Designing a minibinder against a putative metal-binding protein

The binder covers a surface where several strands and a short loop lie beside a helix, forming a largely hydrophobic patch with charged residues at its edges. The target is a putative metal-binding protein from environmental samples, and the sequence may be just one domain of it.

Target: MAEARELALSSRFVKVRSGKLEVWVYLGPREDHLLVAAGHPKEMGKAAEEPVYCSCEAFQLRFISEERSLACKHVHALRLVLRGLATHTEVELKDPGQLAEIINEVIDIGRSVTLRKVLSGLVNDSPS

Starting binder: PSEAEMRRQGAEIMADILSGVRDVKRSGSEALKRRYRDDILRRHSGNAPEVLEEARFFLDVHLQ

Backbone model:
């Protein structure tokens, strides 16, 4: 948990959305990871969303072995972000193809250059 | 369905897609990619049409 808090406080989580689809990206120093959070349909309330997937090797090994109650440090960190205990960045993509491109870059290369360009454009701007 | 429900549906589809997509892409098989896309859409066929339309577009681009 202490490691998860450090991850959450480093502000490396980005929610990337296009329409009704979204994914969370952890921007790692060497490798990015994809995460998904989903809410329970109309149940009690509060903590409406929980992390349900992470692309990192530790999560994948637990998922395959059916030890699904064990989560990786990224899932624990995202939970803190979802509960408002750490900040994150949100991006709404106007081009739905960019969501697929970002995800493919993480899967195929391990890091998304496209996402970094999008985030940089939010700061730098846009002369063409 | 509410906007919140549609977003929940989108998140569940995304988790389903991501859980198996690496193996399908590594196969290089167009037939497997089409089957994977069709299976995902069938498993979530009870979702709102707007969500399914976006998921179909995403899968078509993602699995190219």
């Amino acid at each position: 948990m202490a490691e998860a808090r450090e991850l959450a406080l480093s502000s490396r989580f980005v929610k990337v959305r296009s329409g009704k689809l979204e994914v969370w990206v952890y921007l790692g120093p060497r490798e990015d990871h994809l995460l998904v959070a989903a809410g329970h349909p109309k149940e009690m309330g509060k903590a409406a969303e929980e992390p349900v997937y992470c692309s990192c090797e530790a999560f994948q090994l637990r998922f395959i072995s059916e030890e699904r109650s064990l989560a990786c440090k990224h899932v624990h960190a995202l939970r803190l972000v979802l509960r408002g205990l750490a900040t994150h960045t949100e991006v709404e993509l106007k081009d739905p193809g960019q969501l697929a491109e970002i995800i493919n870059e993480v899967i195929d290369i391990g890091r998304s250059v496209t996402l970094r360009k999008v985030l940089s454009g939010l700061v730098n701007d846009s002369p063409s | 369905p509410s906007e919140a429900e549609m977003r929940r549906q989108g998140a569940e589809i995304m988790a389903d897609i991501l859980s198996g997509v690496r193996d399908v892409k590594r196969s290089g098989s167009e037939a497997l990619k089409r089957r994977y896309r069709d299976d995902i859409l069938r498993r979530h066929s009870g979702n709102a049409p707007e969500v399914l339309e976006e998921a179909r577009f995403f899968l078509d681009v993602h699995l190219q």

The 64-residue binder meets this surface with its first and third helices. Every structure and outcome here is a model's prediction, untested by experiment. Each step applies several swaps to the baseline, the best design so far, so no outcome can be assigned to one swap alone.

1. R7Y + R8L + A11L + F58M is predicted to bind far worse than the start. The model cannot place this variant reliably, so its contacts are unknown. The replaced residues lay against target Arg17, Gly39 and Pro41, Ala38, and the hydrophobic patch around Leu21, respectively.

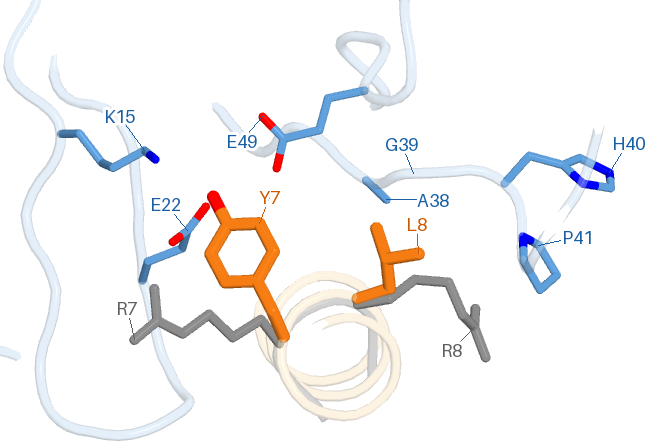
R8L and R7Y, overlaid on the earlier pose near target Glu22, Gly39 and Pro41, with old side chains gray, new ones orange and target residues blue. Dashes in these pictures mark polar contacts in a single prediction; the text counts only contacts that most of the models share.

2. I40V + F58L + H62S outperforms the start in silico and becomes the baseline. Binder Leu58 keeps target Leu21, Ala100 and Ile103 but gives up Leu99, while Ser62 only grazes the helix where histidine hydrogen-bonded to target Asn104. Binder Val40 is off the interface. Smaller side chains may let the third helix settle better: its Glu54 gains a hydrogen bond to target Leu21's backbone, and its Phe57 reaches target Gly97.

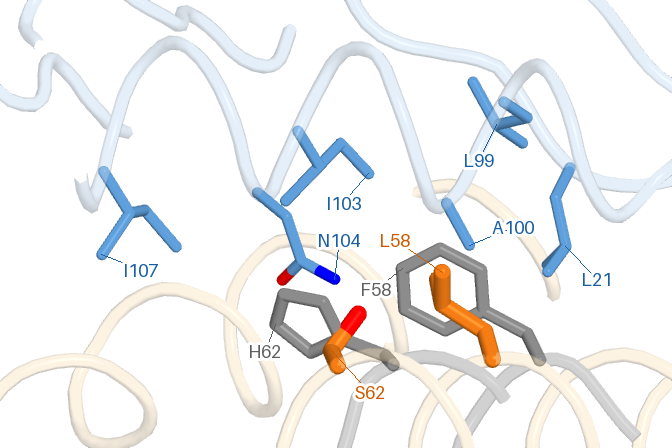
F58L and H62S beside target Leu21, Ala100, Ile103 and Asn104.

3. I13L + A15V + R22M lowers predicted affinity. Binder Val15 adds target Tyr53 and Phe63 to alanine's contact with Val36, and Met22 keeps arginine's contact with target Ile107. The losses, binder position 13's faint touch on target Leu21 and binder Arg7's contact with target Arg17, do not clearly explain the drop.

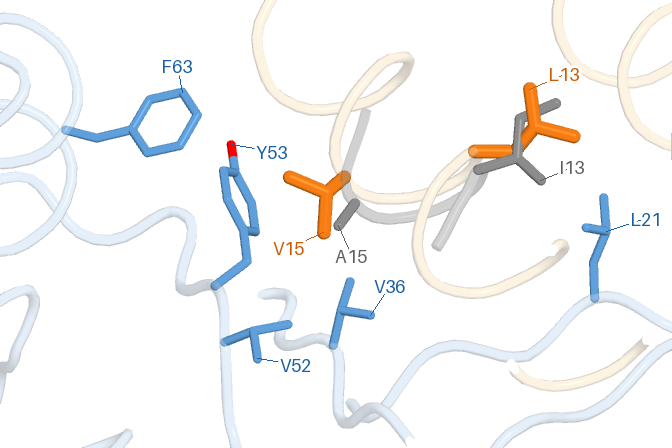
A15V and I13L with target Leu21, Val36, Tyr53 and Phe63.

4. R8A + R26L + F57L + L58E underperforms badly in silico. Binder Leu57 loses the aromatic ring's contact with target Pro96 and Gly97. Binder Glu58 hydrogen-bonds to target Ala100's backbone but leaves Ile103, and its charge probably sits poorly between target Leu21 and Leu99.

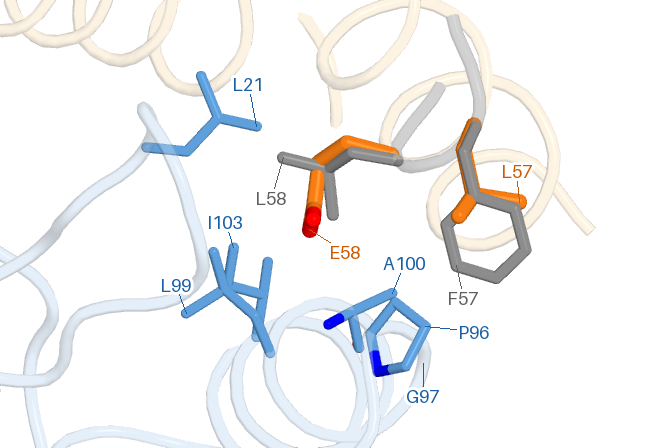
L58E and F57L near target Leu21, Pro96, Gly97 and Ile103.

5. E3D + R7I + A55P + S62Y is much less likely to bind, by the model. No dependable pose emerges. Proline may distort the binder's third helix, and the shorter aspartate may miss the salt bridge that binder Glu3 made with target Lys20.

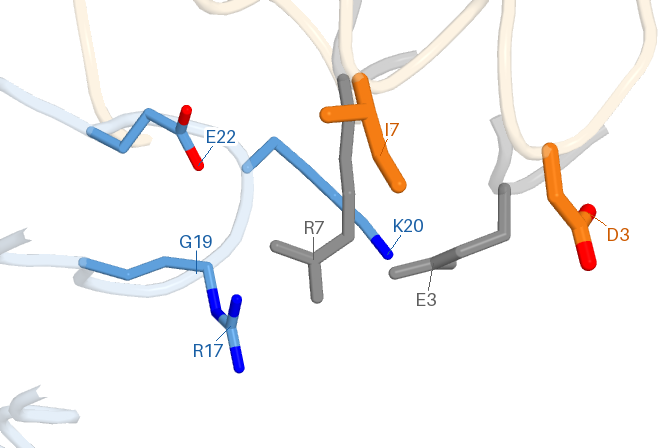
R7I and E3D, overlaid on the earlier pose near target Arg17 and Lys20.

6. I13L + L18V + A55L is predicted to diminish binding sharply. Binder Val18 still meets target Leu34 and Tyr53, but loses leucine's contact with Ile103 and the backbone hydrogen bond to Tyr53. Binder Met14 also leaves target Ile103, suggesting that the shorter side chain loosens the hydrophobic center.

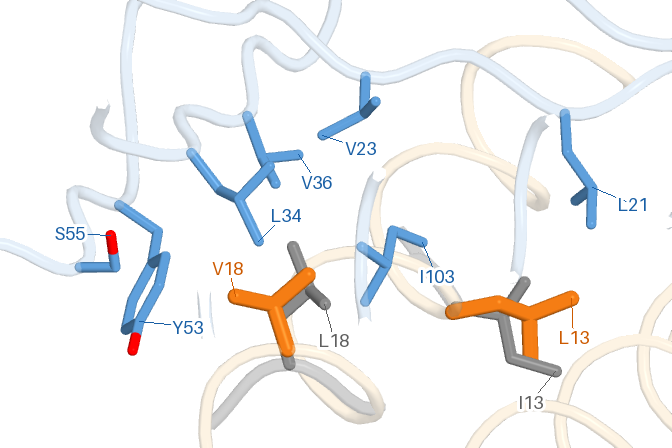
L18V and I13L with target Leu21, Leu34, Tyr53 and Ile103.

7. R7P + R22F + E54R + L58E has far lower predicted affinity. Binder Arg54 trades hydrogen bonds to the backbone of target Lys20 and Leu21 for bonds to Ser18 and Pro96, and the salt bridge from binder Glu3 to target Lys20 disappears. Binder Glu58 again brings charge into the hydrophobic patch, while Pro7 leaves target Arg17 and may disturb its own helix.

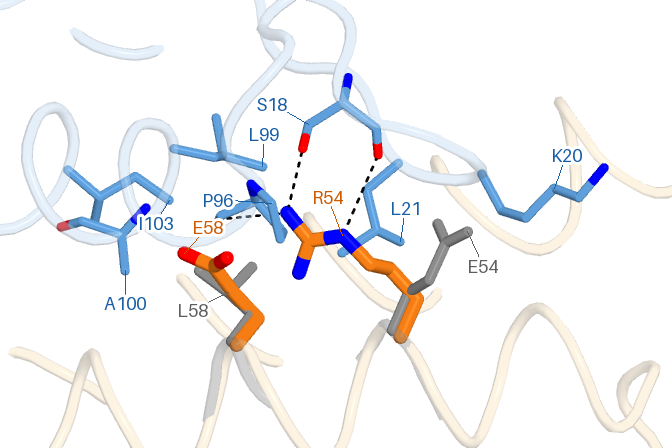
E54R and L58E near target Ser18, Lys20, Leu21 and Pro96.

8. K25R + E30P + N47A + V61K is predicted to boost binding and becomes the baseline. Binder Arg25 keeps the salt bridge to target Asp108 and rests against Asn104, where lysine made a hydrogen bond. Binder Lys61 meets target Ala100 as valine did. The contacts offer no clear reason for the gain; binder Pro30 and Ala47 lie off the interface and might help the fold.

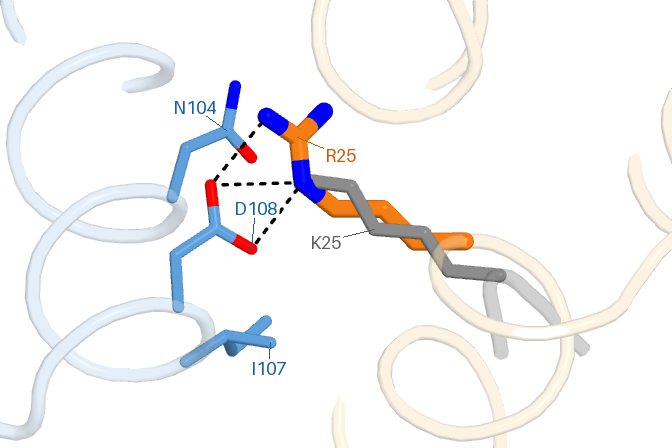
K25R beside target Asn104, Ile107 and Asp108.

9. R8V + L18K + S62P underperforms the new baseline by a wide margin in silico. Its placement is too uncertain to read contacts from. Lysine would put a charge where binder Leu18 nestles among target Leu34, Tyr53 and Ile103, and proline replaces a serine that hydrogen-bonds to target Asn104 in the baseline.

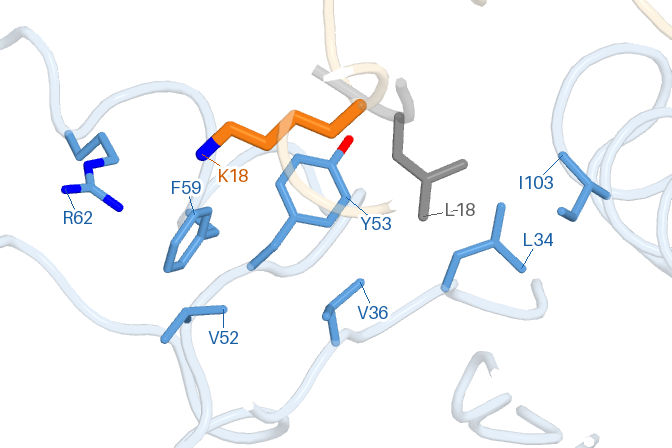
L18K, overlaid on the earlier pose near target Leu34, Tyr53 and Ile103.

10. M6T + G10F + E50Q is predicted to bind much worse. Target Lys20 loses both its contact with binder Met6 and its salt bridge to binder Glu50. Binder Phe10 now presses against target Lys20 and Leu21, which glycine only brushed, and its bulk may shift the helix, since binder Leu18 leaves target Ile103.

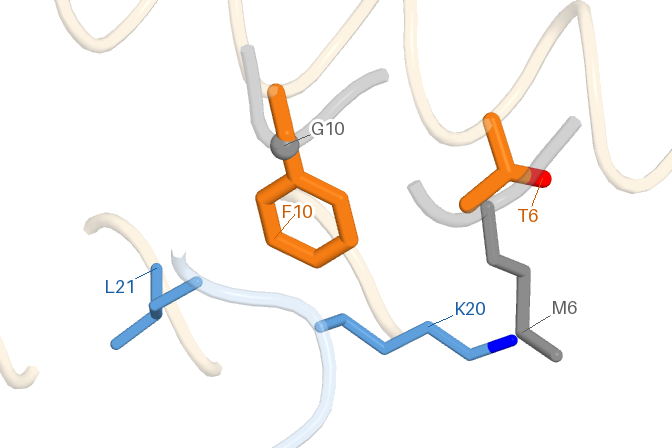
G10F and M6T beside target Lys20 and Leu21.

11. M6E + R25K + S62L leaves predicted affinity about level, and the baseline stays. Binder Glu6 gains a salt bridge to target Lys20 as binder Glu3 loses one, and Lys25 preserves the bridge to target Asp108. Binder Leu62 exchanges the hydrogen bond to target Asn104 for contact with Ala100 and Ile103. These trades may roughly cancel.

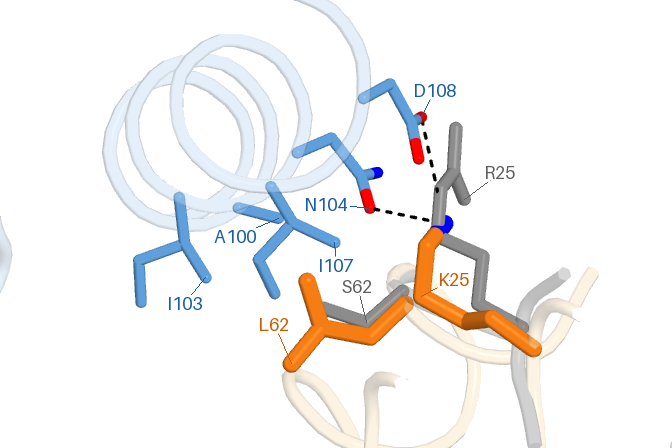
R25K and S62L with target Ala100, Ile103, Asn104 and Asp108.

12. L18P + E54D + K61Y is far less likely to bind, by the model. Binder Pro18 loses target Ile103 and the backbone hydrogen bond to Tyr53, and probably strains the first helix. Binder Asp54 keeps the bond to target Lys20's backbone but leaves Gly19. New contacts from binder Tyr61 to target Gly97 and Glu101 apparently cannot compensate.

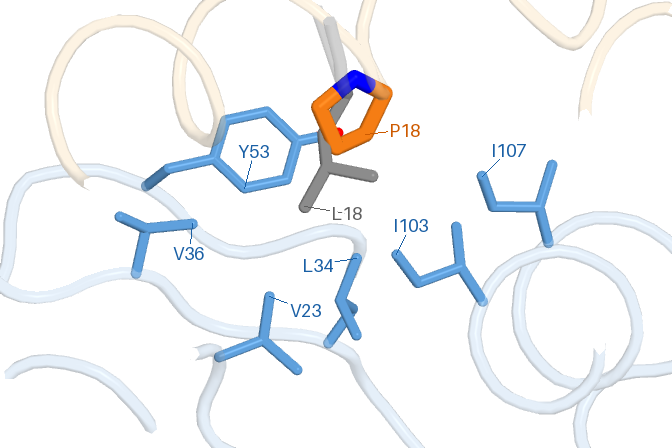
L18P among target Leu34, Val36, Tyr53 and Ile103.

13. R26E + E50F + L58V is predicted to diminish binding. Binder Glu26 loses arginine's hydrogen bond to target Ile107's backbone, and Phe50 touches target Lys20 without pairing with its charge. Binder Val58 reaches only target Leu21, and seems too short to span the gap to Ala100 and Ile103.

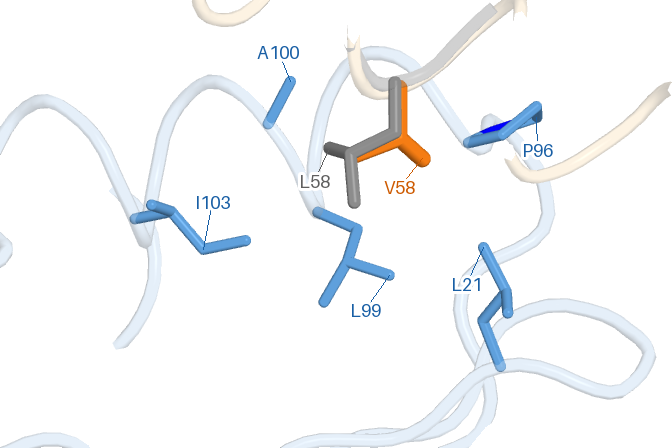
L58V with target Leu21, Ala100 and Ile103.

14. R7L + S19F + R25Q + L58I underperforms in silico. Neutral Gln25 on the binder forfeits the salt bridge to target Asp108, and Ile58 shifts from target Ile103 to Leu99. Removing binder Arg7's like-charge approach to target Arg17 and setting binder Phe19 against target Tyr53 and Phe63 do not rescue the variant.

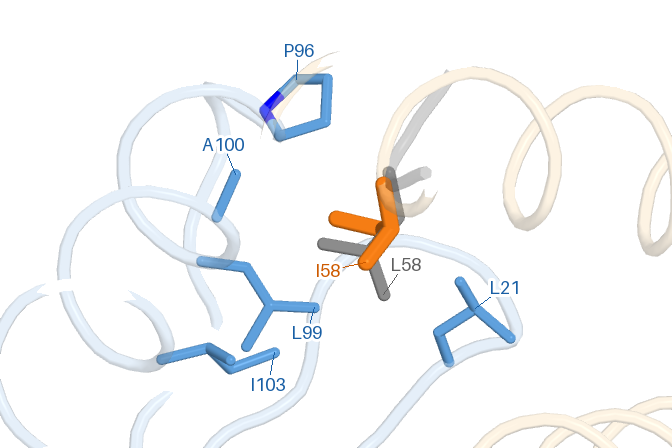
L58I beside target Leu21, Leu99, Ala100 and Ile103.

15. E3R + R8K + S19D + V21A is predicted to bind worse. Reversing the charge at binder position 3 removes its salt bridge to target Lys20, a plausible cause, and binder Arg26 also loses its bond to target Ile107. Binder Lys8 gains contact along target Gly39, His40 and Pro41, while Asp19 and Ala21 remain marginal to the interface.

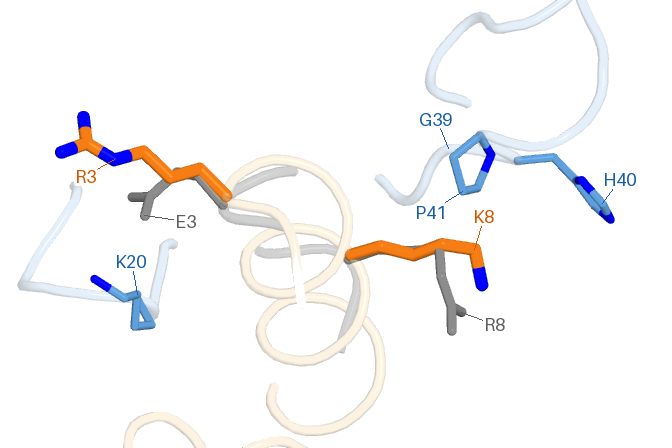
R8K and E3R near target Lys20, Gly39, His40 and Pro41.

16. E3I + A15G + A55R lowers predicted affinity greatly. Binder Ile3 and Met6 both lose target Lys20, although Arg55 gains a hydrogen bond to its backbone. Binder Gly15 lacks the methyl group that rested on target Val36, and may also make the helix less stable.

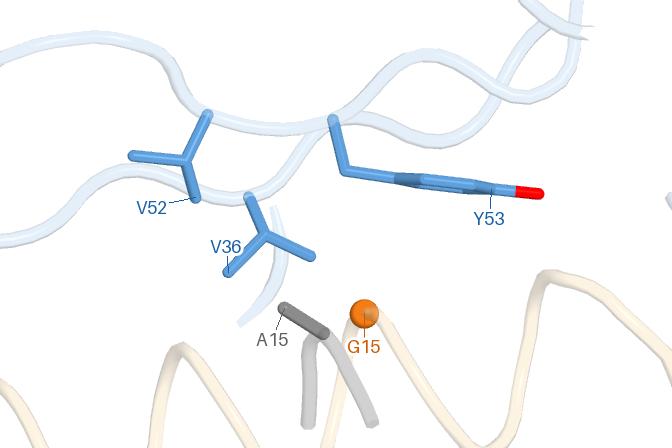
A15G next to target Val36, Val52 and Tyr53.

17. R25K + L58F + S62H, which restores starting residues, is less likely to bind, by the model. Binder Phe58 regains target Leu99, His62 hydrogen-bonds to target Asn104, and Lys25 keeps the bridge to target Asp108. However, binder Leu18 leaves target Ile103, and Arg22 and Arg26 leave target Ile107, so the larger rings may hold the first helix away.

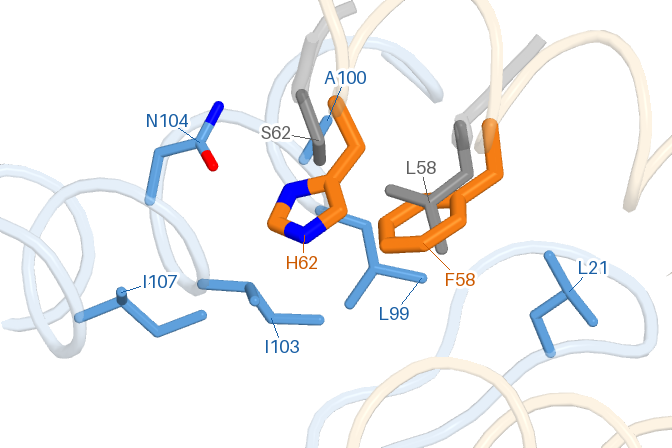
L58F and S62H with target Leu99, Ile103, Asn104 and Ile107.

18. A11F + S19Q + L58I has lower predicted affinity. Binder Phe11 adds target Glu22 to alanine's contact with Ala38, and Gln19 reaches target Phe63. Binder Ile58 again trades target Ile103 for Leu99, hinting that its branching suits this spot less well than leucine's.

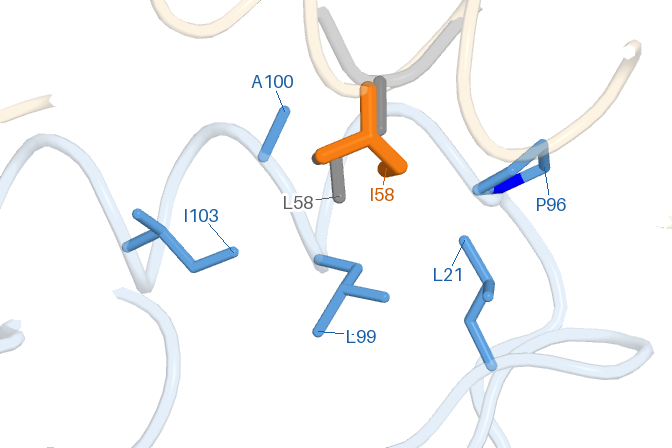
L58I among target Leu21, Pro96, Leu99 and Ile103.

The best design is the baseline from step 8, carrying K25R + E30P + I40V + N47A + F58L + V61K + H62S. It is predicted to bind far better than the start, and the model is confident of its interface.

Final binder: PSEAEMRRQGAEIMADILSGVRDVRRSGSPALKRRYRDDVLRRHSGAAPEVLEEARFLLDKSLQ

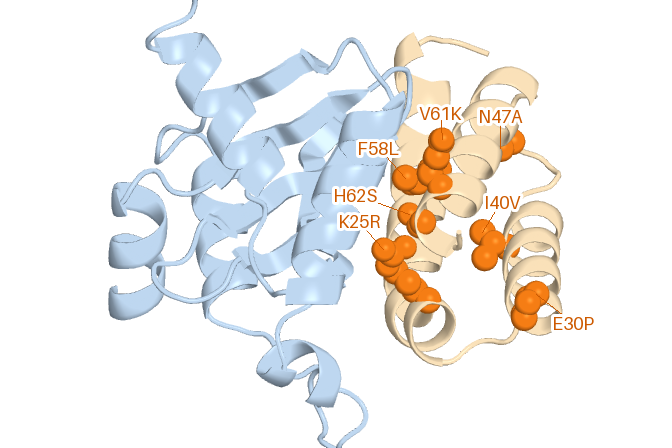
The final complex, with the target pale blue, the binder pale orange and side chains that differ from the start as orange spheres.

The predictions favor medium-sized hydrophobic side chains at the center: binder Met14 and Leu18 over target Leu34, Val36, Tyr53 and Ile103, and binder Leu58 spanning target Leu21, Ala100 and Ile103. Alongside, they favor an aromatic ring at binder position 57 against target Pro96 and Gly97, and alanines at binder positions 11 and 15.

At the edges, they favor complementary charge. Target Lys20 takes acidic partners, binder Glu3 and Glu50, while binder Glu54 bonds to its backbone. Target Asp108 takes arginine or lysine at binder position 25, and binder Arg26 bonds to target Ile107's backbone. Binder position 62 appears to accept serine or leucine.

The predictions argue against charged or shortened side chains at binder positions 18 and 58, proline within the contacting helices, and removing the acidic partners of target Lys20 without replacement. Extra contacts at the margins are not favored when central ones are lost. Because swaps always come in groups, each of these preferences is an inference.